The target is the chemotaxis protein CheY from unclassified Planctomycetota, possibly a single domain of it, with the sequence: MIPTRRILLADDDNALRAGVADLLLELGLEVVEAQTGLEAVEQARTRRVHAALLDLHMPECTGLEAIPLLHLAHVGLPCIVYSGALTAGLELAARQAGAFAVLSKPVNPTLLRSEILRALESGRHSQGG

The starting design is a 63-residue minibinder with the sequence: SKLRDKILKKIIEFLRKNLKPFRKKFYELMEELGLDEDTGEILRVIAKKEFVKSLFEKFKAEQ

Predicted structure:
């Protein structure tokens, strides 16, 4: 029996977020949506989530700024960051914030699927499982 | 966990009020120092992570 997994998806671009949510739903995942990093943290406070997929650039609170807060809500929550302007410096910043993985936009659906599945598997083992 | 949730809620409320002014001042400093945007983002992330840790400890101590 495979429990349904829930992805926290944060992106302020409504059309892109809806498209990514559709991909996650096709994988059989539940999706909790947010438009800012602080909204993502609020959703994580009130819902059980198993991984987060965060746009780097969001108003109020960026995806990188959200990761430490998400880890306060859920210790070890795998957080994947994606960005259209990814540089080596931003990738380093993401890893310093605690990101599980960093992806470039436009997001390759096959790569997204594999990284999400890796993140969900990682979270199971990191919970002592 | 009830304690952690209370503390996190306080941190969120504090950041909603203060995050934009903090970010503005940080970018002004990075520009003054001649740092590029990528370097500025790395430093901001590090500083923010340490700041969040200190807020957590501060609010925890107040409980």
């Amino acid at each position: 029996m495979i429990p349904t997994r829930r992805i926290l998806l944060a992106d302020d671009d409504n059309a892109l977020r809806a498209g990514v949510a559709d991909l996650l739903l096709e994988l059989g995942l539940e999706v909790v949506e947010a438009q800012t990093g602080l909204e993502a943290v609020e959703q994580a406070r009130t819902r059980r989530v198993h991984a987060a997929l965060l746009d780097l650039h969001m108003p109020e609170c960026t995806g990188l700024e959200a990761i430490p807060l998400l880890h306060l809500a859920h210790v070890g929550l795998p957080c994947i960051v994606y960005s259209g302007a990814l540089t080596a410096g931003l990738e380093l910043a993401a890893r310093q914030a605690g990101a599980f993985a960093v992806l470039s936009k436009p997001v390759n659906p096959t790569l997204l699927r594999s990284e999400i599945l890796r993140a969900l598997e990682s979270g199971r083992h990191s919970q002592g499982g | 966990s009830k304690l952690r949730d209370k503390i996190l809620k306080k941190i969120i409320e504090f950041l909603r009020k203060n995050l934009k002014p903090f970010r503005k001042k940080f970018y002004e400093l990075m520009e003054e120092l001649g740092l590029d945007e990528d370097t500025g983002e790395i430093l901001r992330v590090i500083a923010k992570k340490e700041f969040v840790k200190s807020l957590f400890e501060k609010f925890k101590a107040e409980q």

The site on the target is largely helical. Its nonpolar residues include L38, V41, L64, P68, L69, L72, A73, L90, L92, A93 and A97, interspersed with the polar E42, R45, E65 and Q96, while loops contribute E60, C61, T62 and T87. All structures and binding effects described here are computed, and experiments might show otherwise. Each candidate carries substitutions in the binder and is compared with the incumbent, the best design so far. The first incumbent is the starting design, which cannot be placed on the target with confidence.

With R44H, the predicted hold of the binder on the target tightens. The arginine, in the binder's second helix, has no dependable position to compare, whereas the histidine lightly brushes the target's E65. So faint a contact hardly explains the gain, but the substitution is carried forward.

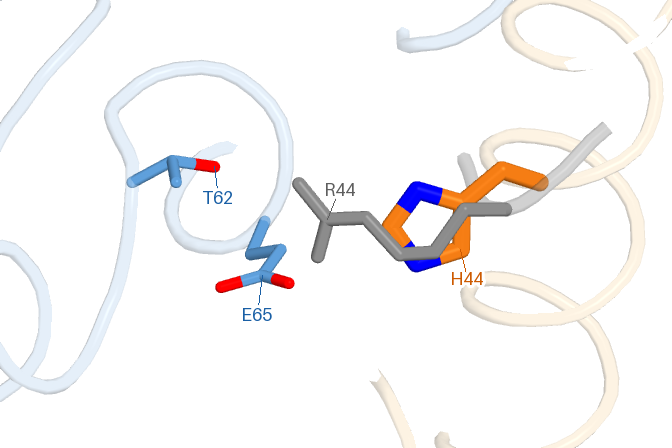
R44H beside the target's T62 and E65, with the old side chain in gray, the new one in orange and target residues in blue. Each close-up shows one of several predicted models, with close polar atoms joined by dashes; some don't hold up in repeat predictions, and the text doesn't count them.

With L19I and E41A in place, the binder is expected to bind better. Isoleucine in the first helix lies against the target's C61 and E65, as leucine does, and alanine in the second grazes the target's L90 and A93, as glutamate does. Elsewhere, the binder's H44 settles against the target's E65, and its K49 leaves the target's A97. This candidate cannot apportion the credit, and both substitutions enter the incumbent.

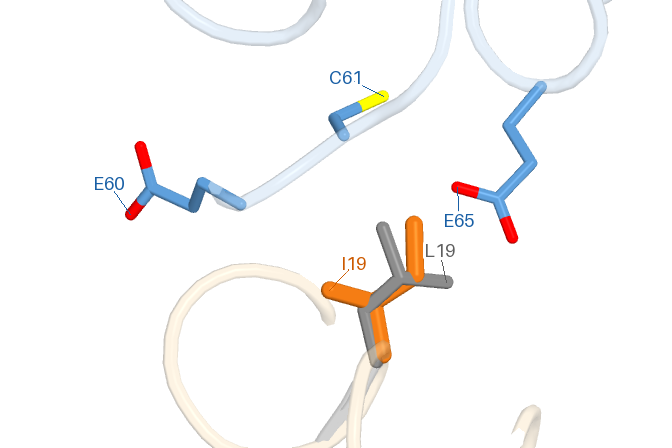
L19I with the target's E60, C61 and E65.

The K49Y form is predicted to grip the target far less tightly. The lysine, in the second helix, rests on the target's P68 and donates a hydrogen bond to the backbone of its Q96. With tyrosine, no reliable binding arrangement emerges. A rigid ring probably cannot replace a slender chain that both packs and reaches a backbone carbonyl, and the lysine stays.

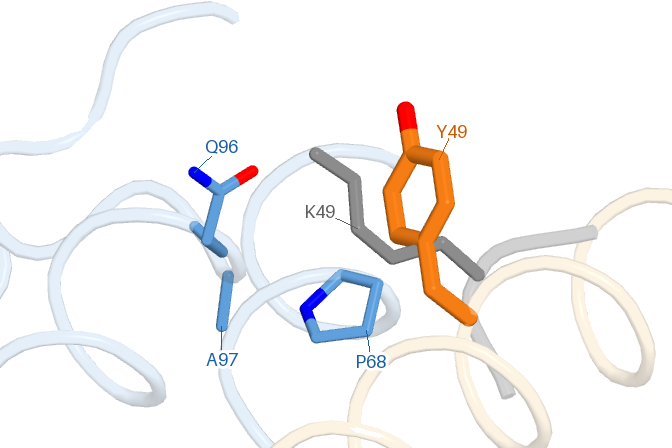
K49Y with the target's P68, Q96 and A97.

With D5S, the modelled hold tightens greatly. The aspartate, early in the first helix, lies against the target's R45 and forms a salt bridge with it, while serine makes a hydrogen bond to the same arginine. A small neutral partner may let the helix seat more comfortably, although the contacts alone do not explain so large a gain from giving up a charge pair. D5S joins the incumbent.

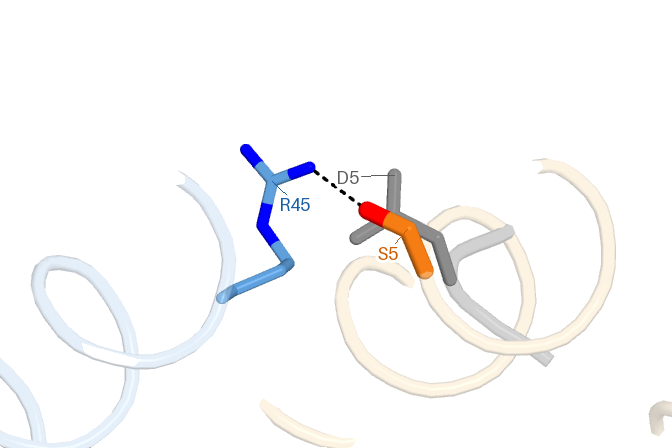
D5S with the target's R45.

L8Y is expected to make binding much worse. The leucine, in the first helix, nestles among the target's V41, R45, L72 and A73, and with tyrosine the binder can no longer be placed reliably. The hollow appears to suit a medium-sized aliphatic group, leaving little room for a hydroxyl-tipped ring. Leucine is retained.

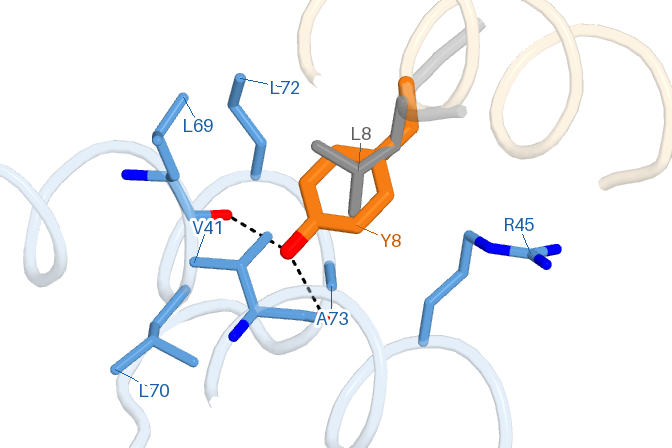
L8Y among the target's V41, R45, L69, L72 and A73.

The K48F form grips more tightly in the prediction. Lysine at this second-helix position lies along the target's E65 and forms a salt bridge with it. Phenylalanine still contacts E65 and also covers the target's P68 and L69. Burying this nonpolar surface plausibly outweighs the lost charge pair, and the candidate becomes the incumbent.

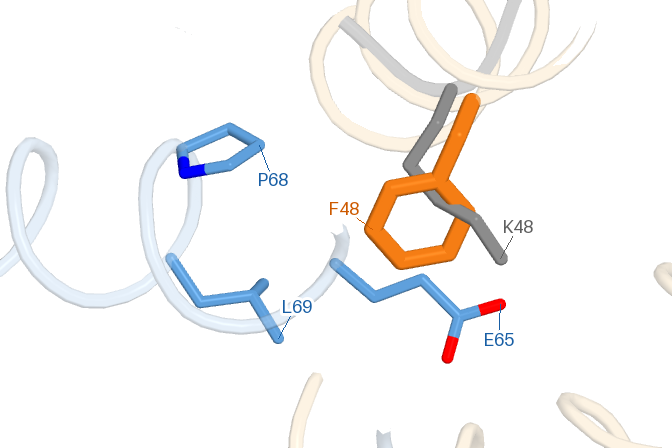
K48F with the target's E65, P68 and L69.

With V45I, the computed hold is essentially unchanged. The valine, in the second helix, sits against the target's L64, A93, Q96 and A97, and isoleucine trades the A93 contact for E65. The extra carbon seems to shift the packing without improving it, so valine remains.

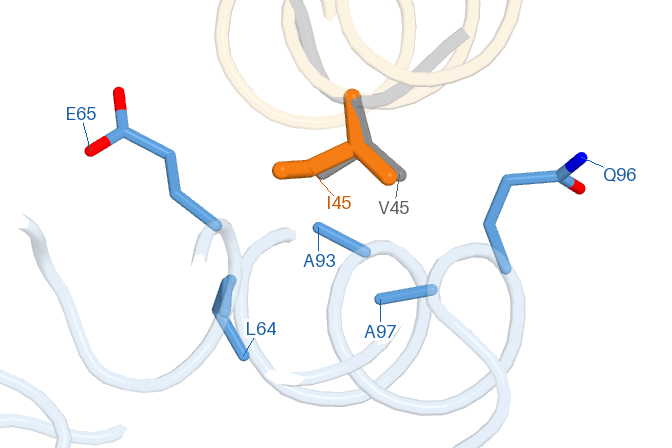
V45I with the target's L64, E65, A93, Q96 and A97.

With I12F and D38Q together, the binder is predicted to bind worse. In the first helix, isoleucine meets the target's V41 and E42, whereas phenylalanine meets V41, R45 and L69. The binder's L8 meanwhile loses the target's V41 and R45, although its K9 is no longer close to the like charge of that arginine. In the second helix, glutamine keeps the aspartate's contact with the target's G89 but lacks its hydrogen bond to T87. Crowding by the ring, the missing bond or both could be responsible, and neither substitution is kept.

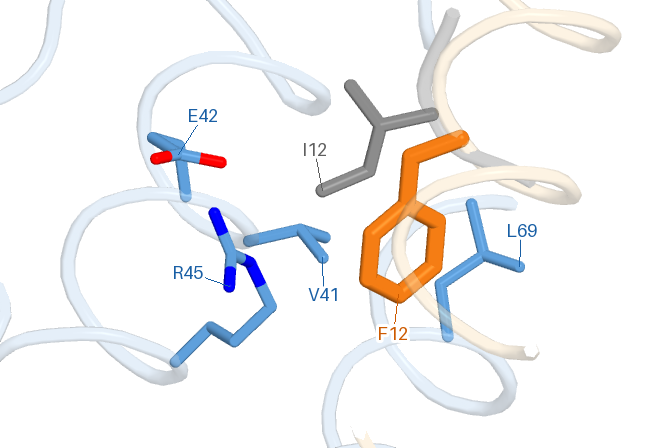
I12F with the target's V41, E42, R45 and L69.

The L8D form has a far weaker predicted grip. Aspartate abandons the leucine's packing against the target's V41, L72 and A73 and only skims R45, despite their opposite charges. The binder's R4 and S5 also lose their hydrogen bonds, to the target's L72 backbone and R45 respectively, while its I19 picks up the target's L38. Taken with L8Y, this suggests that position 8 needs both the right size and a nonpolar surface to anchor this end of the helix. Leucine stays.

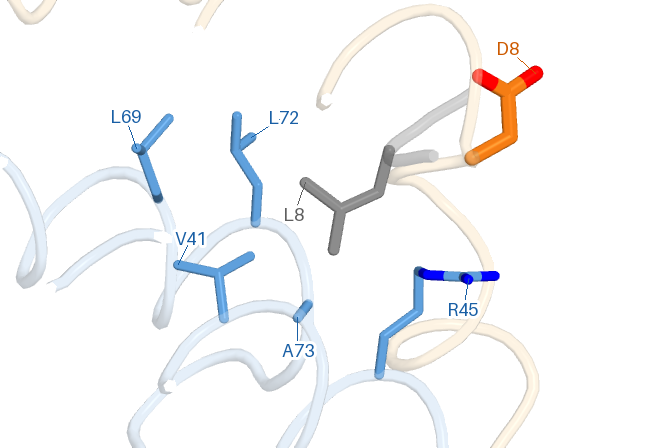
L8D among the target's V41, R45, L69, L72 and A73.

With I42V, the modelled hold stays about the same. Both side chains reach from the second helix to the target's L92 and A93, so the additional carbon of isoleucine appears dispensable. The incumbent stands.

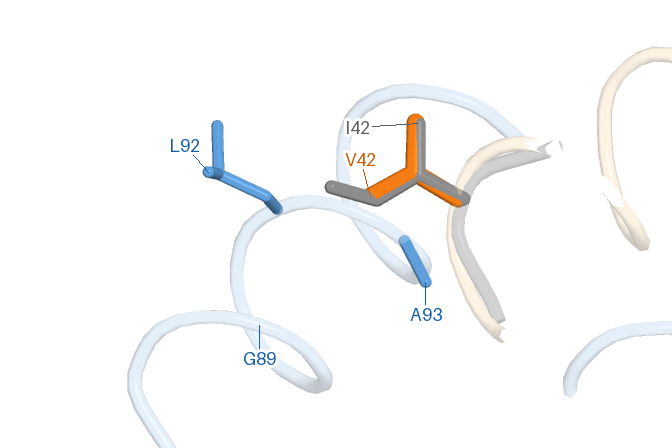
I42V with the target's G89, L92 and A93.

With A41E, which restores the original glutamate, the binder is expected to bind about as well. Alanine only grazes the target's L90 and A93, while glutamate lies against L64 and A93, and the binder's D38 loses its hydrogen bond to the target's T87. These effects may cancel. The result hints that L19I mattered more in the earlier pair, though the rest of the binder has since changed. Alanine remains.

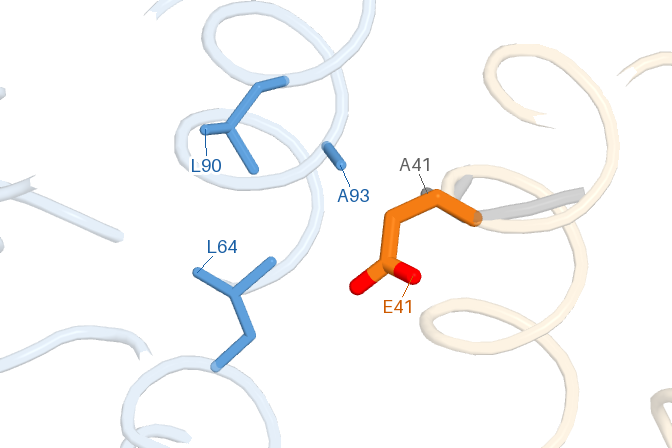
A41E with the target's L64, L90 and A93.

The F56Y form is predicted to grip about as tightly. Either ring, late in the second helix, rests on the target's L72, and with tyrosine the binder's R4 also leans on that leucine. The hydroxyl finds no evident partner, and the substitution is not adopted.

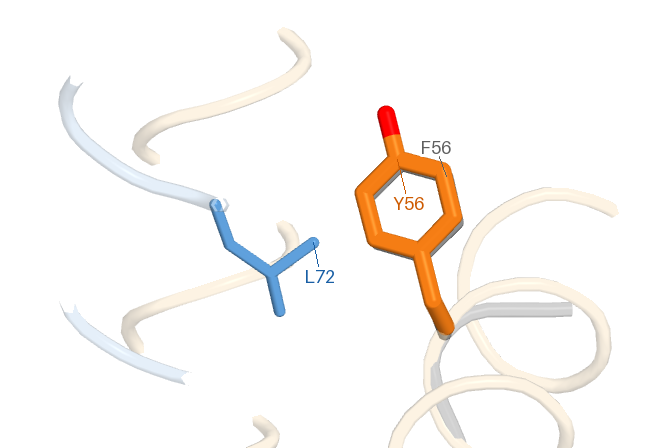
F56Y with the target's L72.

With K17P, the computed hold hardly changes. Neither residue at this first-helix position makes lasting contact with the target. Elsewhere, the binder's R23 gains packing against the target's T62 and E65, and its L15 leaves the target's L38. Proline usually disturbs a helix, so this tolerance deserves caution, and lysine is kept.

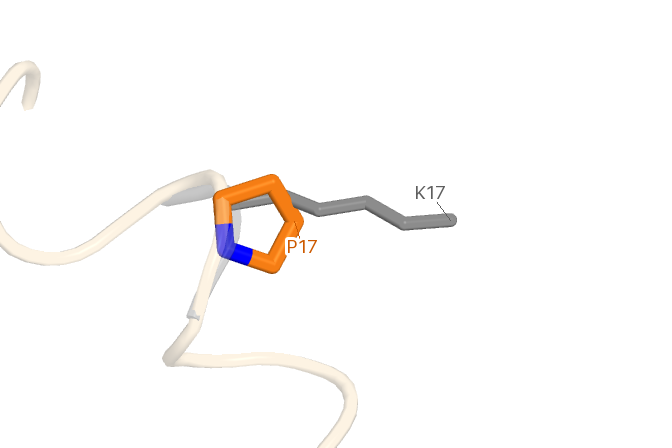
K17P, with no target residue near enough to be drawn.

L15G is expected to leave binding much as it is. Leucine in the first helix contacts the target's L38 and L69, whereas glycine scarcely reaches L38. The binder's F48 loses the target's P68 and L69, and its R23 loses a hydrogen bond to the target's E60 backbone. New packing, of the binder's I19 on the target's L38 and of its R23 on the target's T62 and E65, may compensate. The incumbent keeps leucine.

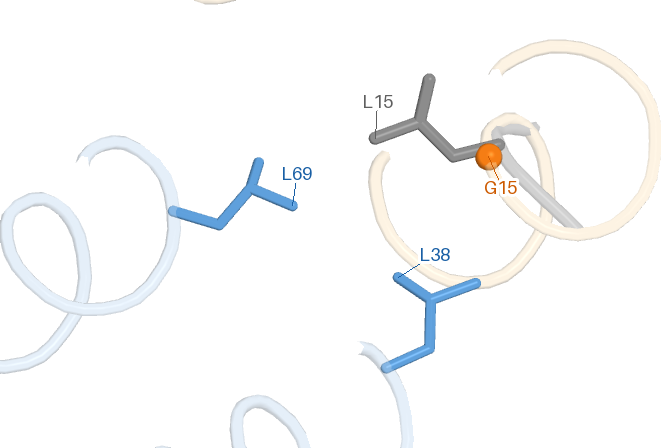
L15G with the target's L38 and L69.

The K20R form shows a similar grip in the prediction. Lysine in the first helix just brushes the target's E60, and arginine lies more fully against it. Both carry the same charge and neither forms a salt bridge, which may explain the indifference. Lysine stays.

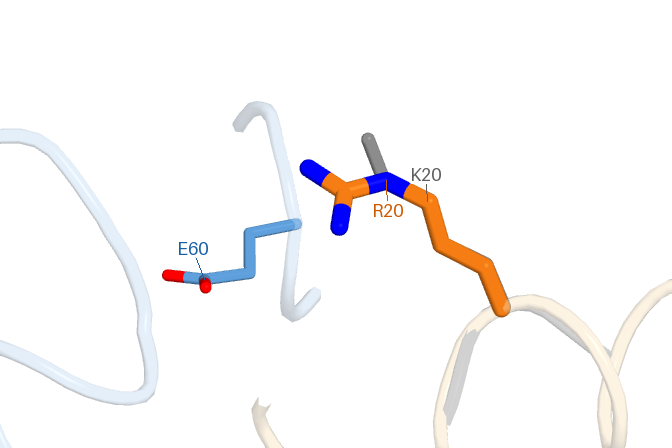
K20R with the target's E60.

With R23Y, the predicted hold loosens. The arginine, in the first helix, donates a hydrogen bond to the target's E60 backbone and forms a salt bridge with E65. Tyrosine keeps the backbone bond and both packs against and hydrogen-bonds to E65, while the binder's I19 shifts from the target's E65 to E60. A neutral side chain probably serves this acidic corner less well than a positive one, and arginine is retained.

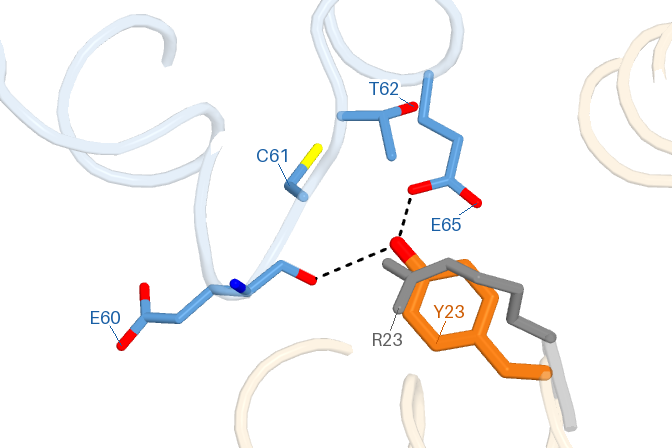
R23Y with the target's E60, C61, T62 and E65.

With R16M, the binder is expected to bind about equally well. The arginine, in the first helix, has only glancing contact with the target's L38 and E60, whereas methionine settles against L38. This added nonpolar contact seems too peripheral to matter, and the substitution is not carried forward.

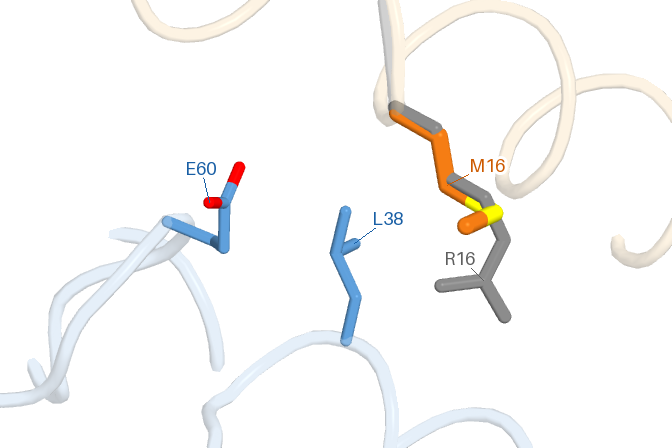
R16M with the target's L38 and E60.

The best design overall combines D5S, L19I, E41A, R44H and K48F. It is predicted to bind far better than the starting design, through a confidently modelled interface, and its sequence is: SKLRSKILKKIIEFLRKNIKPFRKKFYELMEELGLDEDTGAILHVIAFKEFVKSLFEKFKAEQ

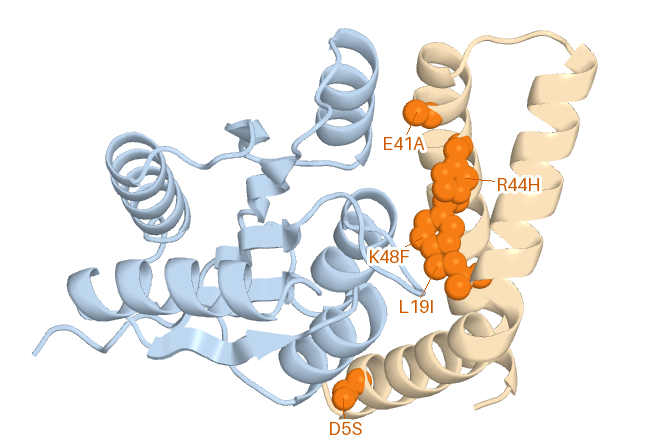
The whole final complex, with the target in pale blue, the binder in pale orange and the side chains that differ from the start as orange spheres.

The predictions favor a binder whose two helices cover the target's nonpolar surface, with polar contacts around the edge. At binder position 8 they favor leucine, filling the hollow formed by the target's V41, R45, L72 and A73, and strongly disfavor both tyrosine and aspartate. Position 49 does best with lysine reaching the target's Q96 backbone, and position 48 with phenylalanine over the target's P68 and L69. Positions 42 and 45 accept either valine or isoleucine, and position 56 either phenylalanine or tyrosine, while positions 15, 16, 17, 20 and 41 tolerate the changes tried.

Around the target's E65, the predictions favor arginine at binder position 23, histidine at 44 and, less certainly, isoleucine at 19. Charge pairing is best judged position by position, since the salt bridge from 23 appears useful, whereas serine at 5 and phenylalanine at 48 are each preferred to a residue that forms one. They also argue against tyrosine at 23 or 49, and against combining phenylalanine at 12 with glutamine at 38.